# Minibinder mutants against a YgfZ-like protein

The target was the tRNA-modifying protein YgfZ-like beta-barrel domain-containing protein from Gallibacterium.

Target sequence: MSSLNNINGLAAKLNNYCVIEINGVDSQTFLQGQLTCDVVNMSANSSTLAAHCDPKGKVISLFRLIKFSAEQFWFVFDNSLLPLALQQLKKYAVFSKVTFVEKNLHIAAFSEDCLPNDLITDAEVTTTADKILVRVNAENDFYLLFSESEQAQSEQAEQWKWLNIVNGEPLFTAVAQGEFIPQALNLQHLEQAISFTKGCYIGQETIARAKYRGANKLAMFTLVADEIEAVEIGSSVQMALENGWRKTGTIINFAHYQQQTWLQVVLNKDVPPETPFRLAEDGAVYQLLENRFEEQ

Starting binder sequence: GVDYSGMTEEEALNTMIAIHKDELAAAQAELEVLDAAFEAAEARGDSEDVLDSLEEQITAIFGVINDNKIMIMQMRNYLQ

Predicted complex (target, then binder):
Amino acid sequence: MSSLNNINGLAAKLNNYCVIEINGVDSQTFLQGQLTCDVVNMSANSSTLAAHCDPKGKVISLFRLIKFSAEQFWFVFDNSLLPLALQQLKKYAVFSKVTFVEKNLHIAAFSEDCLPNDLITDAEVTTTADKILVRVNAENDFYLLFSESEQAQSEQAEQWKWLNIVNGEPLFTAVAQGEFIPQALNLQHLEQAISFTKGCYIGQETIARAKYRGANKLAMFTLVADEIEAVEIGSSVQMALENGWRKTGTIINFAHYQQQTWLQVVLNKDVPPETPFRLAEDGAVYQLLENRFEEQ
Amino acid sequence: GVDYSGMTEEEALNTMIAIHKDELAAAQAELEVLDAAFEAAEARGDSEDVLDSLEEQITAIFGVINDNKIMIMQMRNYLQ
């Protein structure tokens, strides 16, 4: 991913995302026992990727967590995750003074060059009377703008998805719910998504075993072909062998961008460098991109 | 079943905590057995199918352990 810098020209409305507000006197304590990140040590007006796992440590939801205060948080995630994500949160909130409210907001993503000048700021989270702006620092920085009125005209869905793929951020949808531990999605390498030093949280034993005993065999990789090809999320790919091809892996998501097909695929960590892949016999040949993470 | 009739809220929650603690201890003991079995199978060079089966059982018991720990923590936080 190191050769793919400087995303420009993004001003996308995000129609497939929702915002859940978590509010109440127990919000921080509740989320600290539920999420993979260290909620207590997040600064007010900051954000991070985070996961909510089931007790077995499988990711149920993956989202951008925004902390406004110890009593007010937002989850921003793909709409397909919402039913199970709320069910899982509410299951564990019975003894907590918290509420969960879906916010009816317009969401837009901007590259820096497309950000309105009156919104340019060094702050990670900026709140005005009618807007909230979140700066996301990644290999390719971007901004999320939340408002009661529409702030972008184009969906630019493929460019938005491509930005996430080049940043190494999983485009996590319901197809992958309950299937993978956080490390299979590279979350240990992204922002402060996983704390290995905080106290108890749901699914922690499995996540710790993956880190300290090497139990995780999977990682998420990027595959690219120089042509447009139909992709089925949740299906496998074919990995080239010395003599033939083997079905393996799970496609998490994809983007069609600039006459290319970009895939996010969970594969065995031991995949040889430069291994060719394809989706079908006689289909496009995909290049396995270099994984930038040291634990690769 | 436990009969919670006639208990205060505090007494009922402390009874529930005790039940979860017993379940947690049993699950932790089972985890020790499964960990030992995995280490022995690995040392013998048992097949990937055997190791995968043991890993699946370990993951299931982690589910029981984590569920009980979270319930205990939440009930204790409520009582304070």

All structures and binding effects described here were computed, not measured.

## 1. A60→D + Q74→L

A60→D + Q74→L was predicted to strengthen binding greatly over the starting binder. On binder helix 2, A60 had only grazed target K56, whereas D60 formed a salt bridge with it. Binder L74 gave up glutamine's hydrogen bond to the backbone of target Y92 but still lay against that residue. Both charge pairing and a more hydrophobic contact may have helped, though their shares could not be separated. This mutant became the incumbent, the design on which further mutations were made.

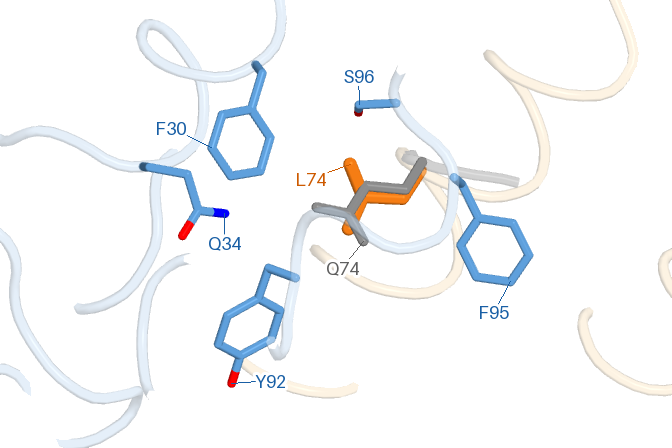
Q74→L near target Y92, F95 and S96, with the old side chain gray, the new one orange and target residues blue. In every panel, a dashed line is a polar contact in that particular model; the text counts only contacts that most of the models share.

## 2. Y78→L

Y78→L gave a much poorer predicted binder than the incumbent. Binder Y78, late in helix 2, had rested against target F95, while leucine could not be placed reliably. Loss of the aromatic pairing was a plausible cause, and tyrosine stayed.

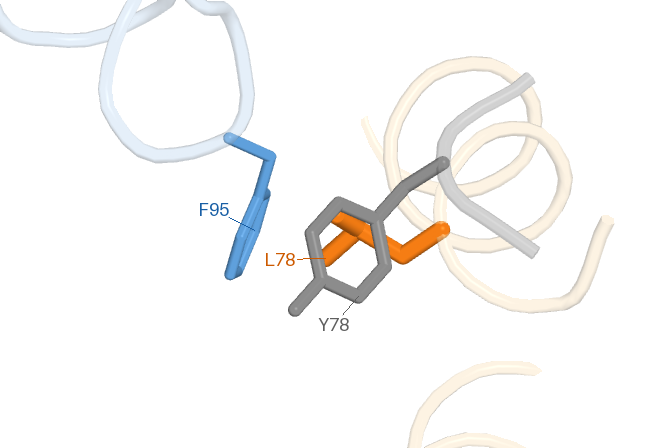
Y78→L beside target F95.

## 3. I58→R

With I58→R, predicted affinity was far lower, and the incumbent stood. Binder I58 on helix 2 had leaned on target R209. Arginine put a positive charge near target R209 and R213, suggesting repulsion, and the salt bridge from binder D35 to target R209 also disappeared.

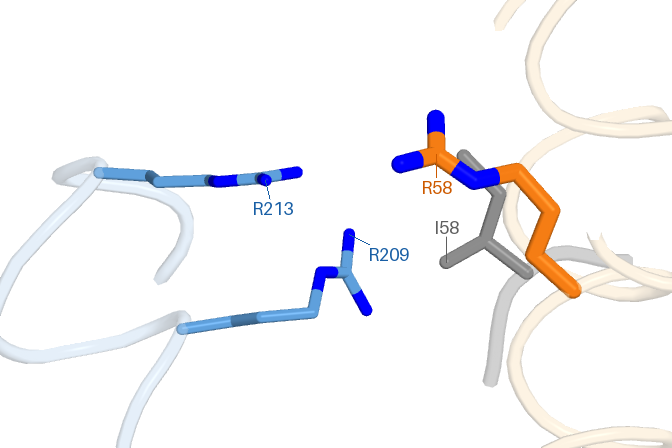
I58→R with target R209 and R213.

## 4. L13→I + N66→I

L13→I + N66→I was predicted to impair binding severely and was dropped. Binder residue 13, on helix 1, touched target F95 either way. On helix 2, binder I66 made nonpolar contact with target P55, C200, Y201 and I202, but lacked asparagine's hydrogen bonds to the backbone of target Y201 and G203. Salt bridges from binder D35 and D52 were lost too. Leaving the loop backbone without a polar partner may have been costly, although neither mutation was tested alone.

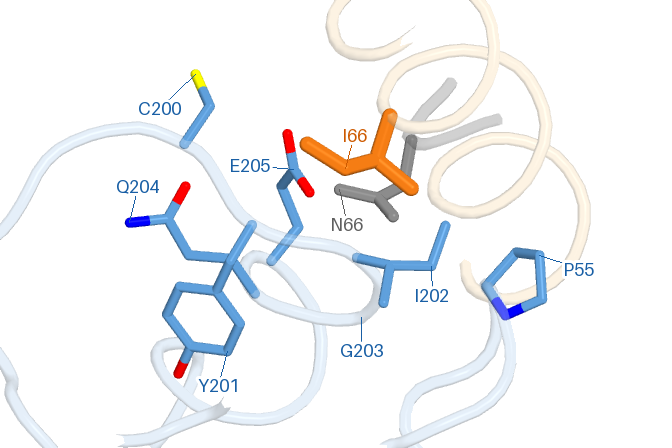
N66→I amid target P55 and C200 through E205.

## 5. D60→E

D60→E left predicted affinity essentially unchanged. The longer binder side chain kept the salt bridge to target K56 and also lay against that lysine. Either acid apparently served, and the incumbent kept D60.

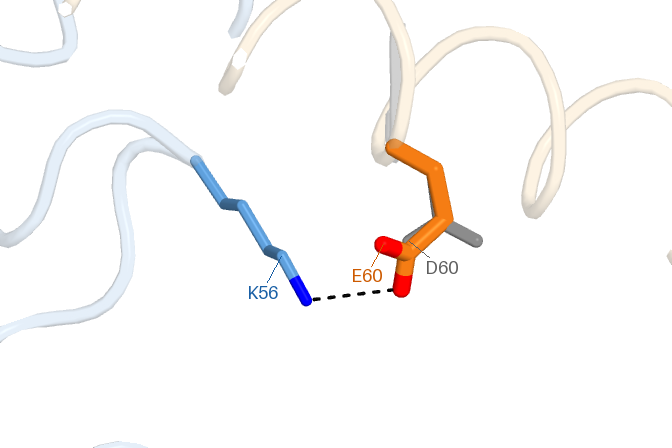
D60→E beside target K56.

## 6. L31→Y

L31→Y was predicted to improve binding substantially and was carried forward. Binder L31 on helix 1 had made no lasting contact with the target, but tyrosine hydrogen-bonded to target R209. Binder D35 also gained a salt bridge to target R213, and binder N66 a hydrogen bond to target E205. Tyrosine's length and hydroxyl probably let it reach a basic patch that leucine could not engage.

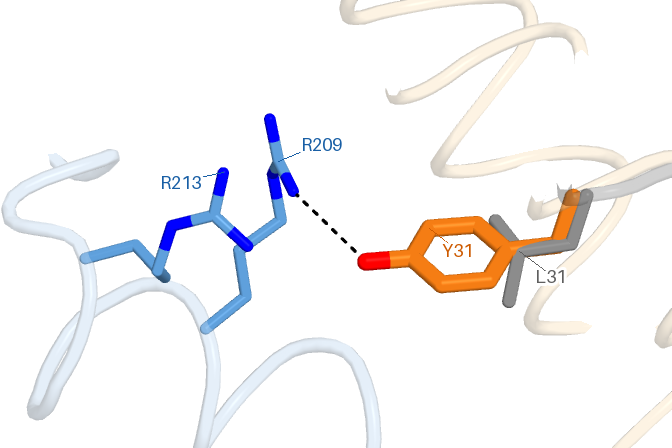
L31→Y with target R209 and R213.

## 7. D35→H + L74→I

The mutant D35→H + L74→I was a far poorer predicted binder and was set aside. Binder H35 on helix 1 touched target R213 but lacked aspartate's salt bridges to R209 and R213. Binder I74 kept contact with target Y92 and added F95, while binder N66 traded its hydrogen bonds to the backbone of target Y201 and G203 for one to P55. Removing an acid beside the arginines seemed the likelier problem, but the branched isoleucine could have contributed.

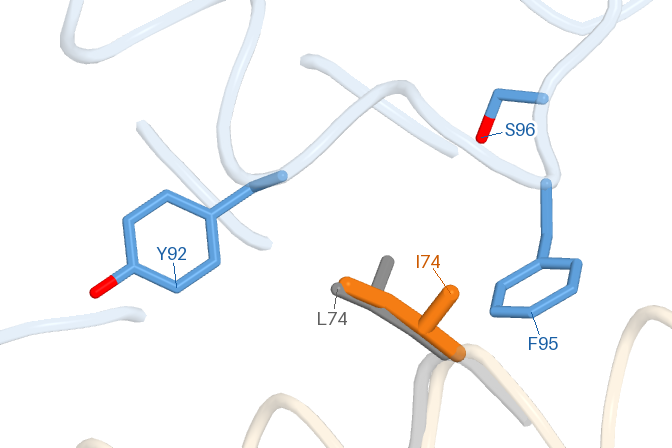
L74→I near target Y92, F95 and S96.

## 8. T59→Q + G63→W

Predicted affinity fell sharply with T59→Q + G63→W, so neither was kept. In the middle of helix 2, binder Q59 retained little of threonine's contact with target K56. Binder W63 pressed against target D54, P55 and K56, a loop that glycine had scarcely reached, and binder N66 lost its hold on target Y201 and I202. The bulky ring may have shifted the helix, though its effect was not isolated.

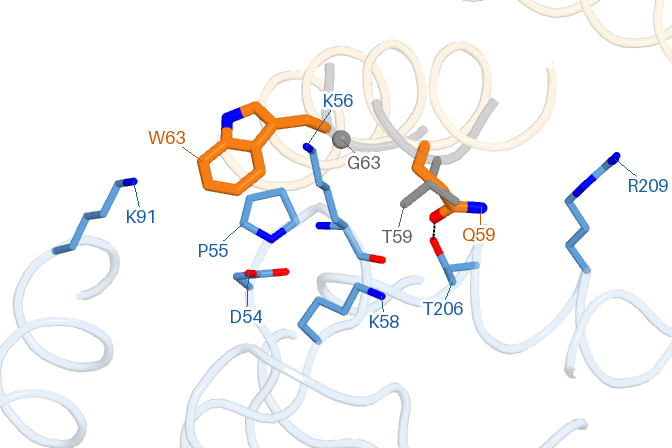
T59→Q + G63→W with target residues including D54, P55 and K56.

## 9. E55→K + F62→Y

E55→K + F62→Y was predicted to weaken binding greatly, leaving the incumbent in place. On helix 2, binder E55 had formed a salt bridge with target R209, whereas K55 sat near the similarly charged target K217. Binder Y62 met target E205, T206 and R209 just as phenylalanine had. The contacts pointed to the charge reversal, without excluding a cost from the added hydroxyl.

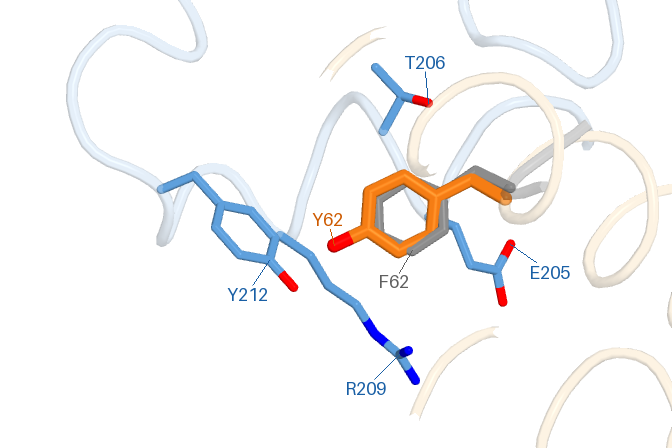
F62→Y with target E205, T206, R209 and Y212.

## 10. N66→H

N66→H made a much poorer predicted binder and was not retained. Binder H66 hydrogen-bonded to the backbone of target E205 but lost asparagine's bonds to the backbone of Y201 and G203. Neighboring binder residues I65, K69 and I70 lost contact with target E205, C200 and Y201, respectively. Polarity alone seemed insufficient here, perhaps because the ring fitted the loop poorly.

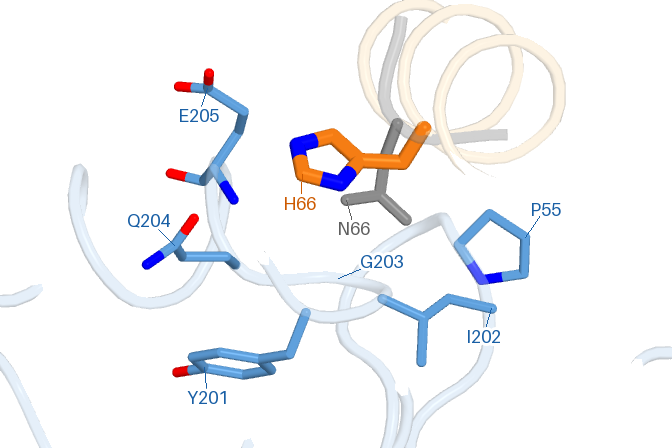
N66→H amid target P55 and Y201 through E205.

## 11. E48→R + K69→L

For E48→R + K69→L, predicted affinity was far lower, and the incumbent held. Each mutation removed a salt bridge from helix 2. Binder E48 had paired with target K217, which now faced another positive charge. Binder K69 had paired with target E205 and touched C200, whereas leucine only brushed E205. Poorer charge matching at either site could explain the result.

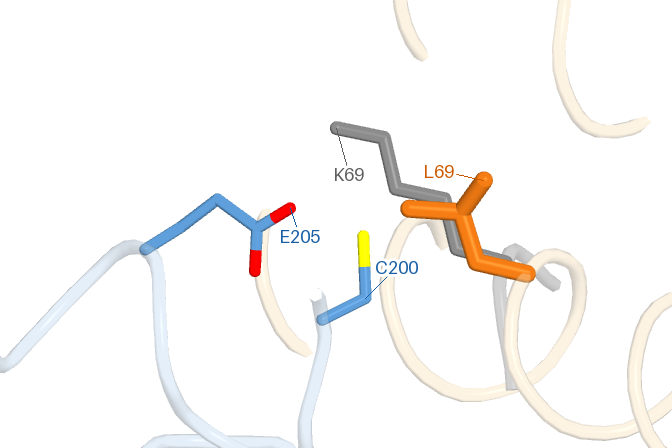
K69→L beside target C200 and E205.

## 12. D67→S + Y78→M

D67→S + Y78→M was predicted to impair binding heavily and was discarded. Binder D67 on helix 2 had sat against target P55, but the shorter serine hardly reached P55 or Y92. Binder M78 still touched target F95, while binder N66 lost its hydrogen bonds to target Y201 and G203. The outcome fitted an aromatic preference at position 78, as with Y78→L, though serine may have shared the cost.

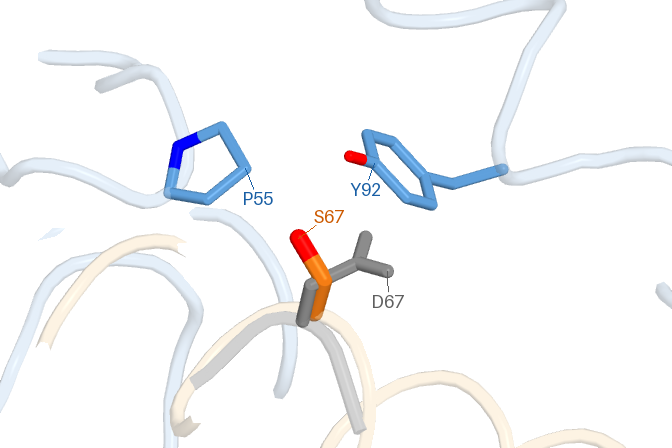
D67→S near target P55 and Y92.

## 13. N66→S

N66→S gave a better predicted binder, which became the incumbent. Binder S66 kept contact with target P55 and hydrogen bonds to target E205 and the G203 backbone. It gave up target Y201 and I202, and binder K69 no longer touched target C200. The contacts alone did not explain the gain, but a smaller polar side chain may have made the remaining bonds with less strain.

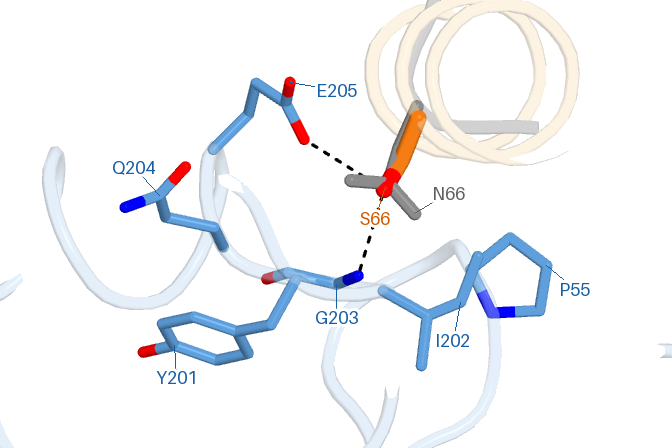
N66→S with target residues including P55, G203 and E205.

## 14. D52→Q + S66→W

D52→Q + S66→W was predicted to weaken binding and was not adopted. On helix 2, neutral binder Q52 lost aspartate's salt bridge to target K217. Binder W66 spread across target P55 and C200 through E205 without serine's hydrogen bonds, and binder D67 lost its hydrogen bond to target Y92. The broader contact apparently did not repay these combined polar losses.

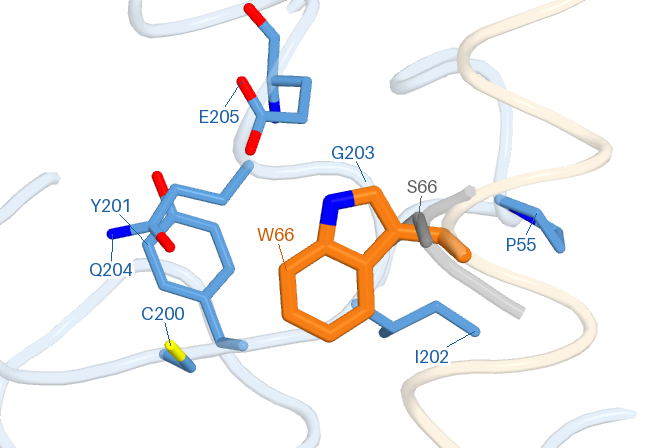
S66→W amid target P55 and C200 through E205.

## The final design

The best design overall was mutant 13, which carried L31→Y + A60→D + N66→S + Q74→L. Its predicted affinity was far higher than that of the starting binder, and its interface was modelled with confidence.

Final binder sequence: GVDYSGMTEEEALNTMIAIHKDELAAAQAEYEVLDAAFEAAEARGDSEDVLDSLEEQITDIFGVISDNKIMIMLMRNYLQ

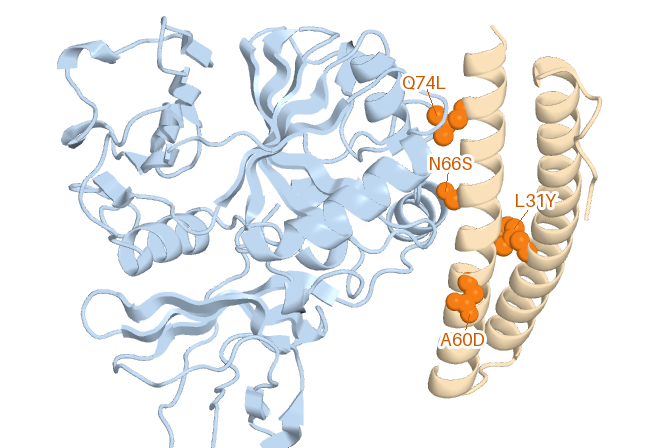
The whole final complex, with the target pale blue, the binder pale orange and side chains that differ from the start as orange spheres.

## What this target wants from a binder

The predictions favored acids facing the target's basic residues: binder D35, E39 and E55 at target R209 and R213, binder E48 and D52 at target K217, and either acid at binder position 60 for target K56. Binder K69 supplied the opposite charge for target E205. Around target R209, the favored design also had a hydrogen-bonding Y31 and hydrophobic I58 and F62.

At binder position 66, the predictions favored a small polar side chain able to bond to the target G203 backbone, with serine ahead of asparagine. Target Y92 and F95 were covered by binder L13, I70, M71, L74, M75 and Y78, with an aromatic ring apparently preferred at 78.

The predictions argued against positive charges near target R209, R213 and K217, against removing salt bridges, and against bulky or nonpolar replacements at binder position 66 or a large ring at 63. Several of these cautions rested on paired mutations and were less certain than those from I58→R, N66→H and Y78→L.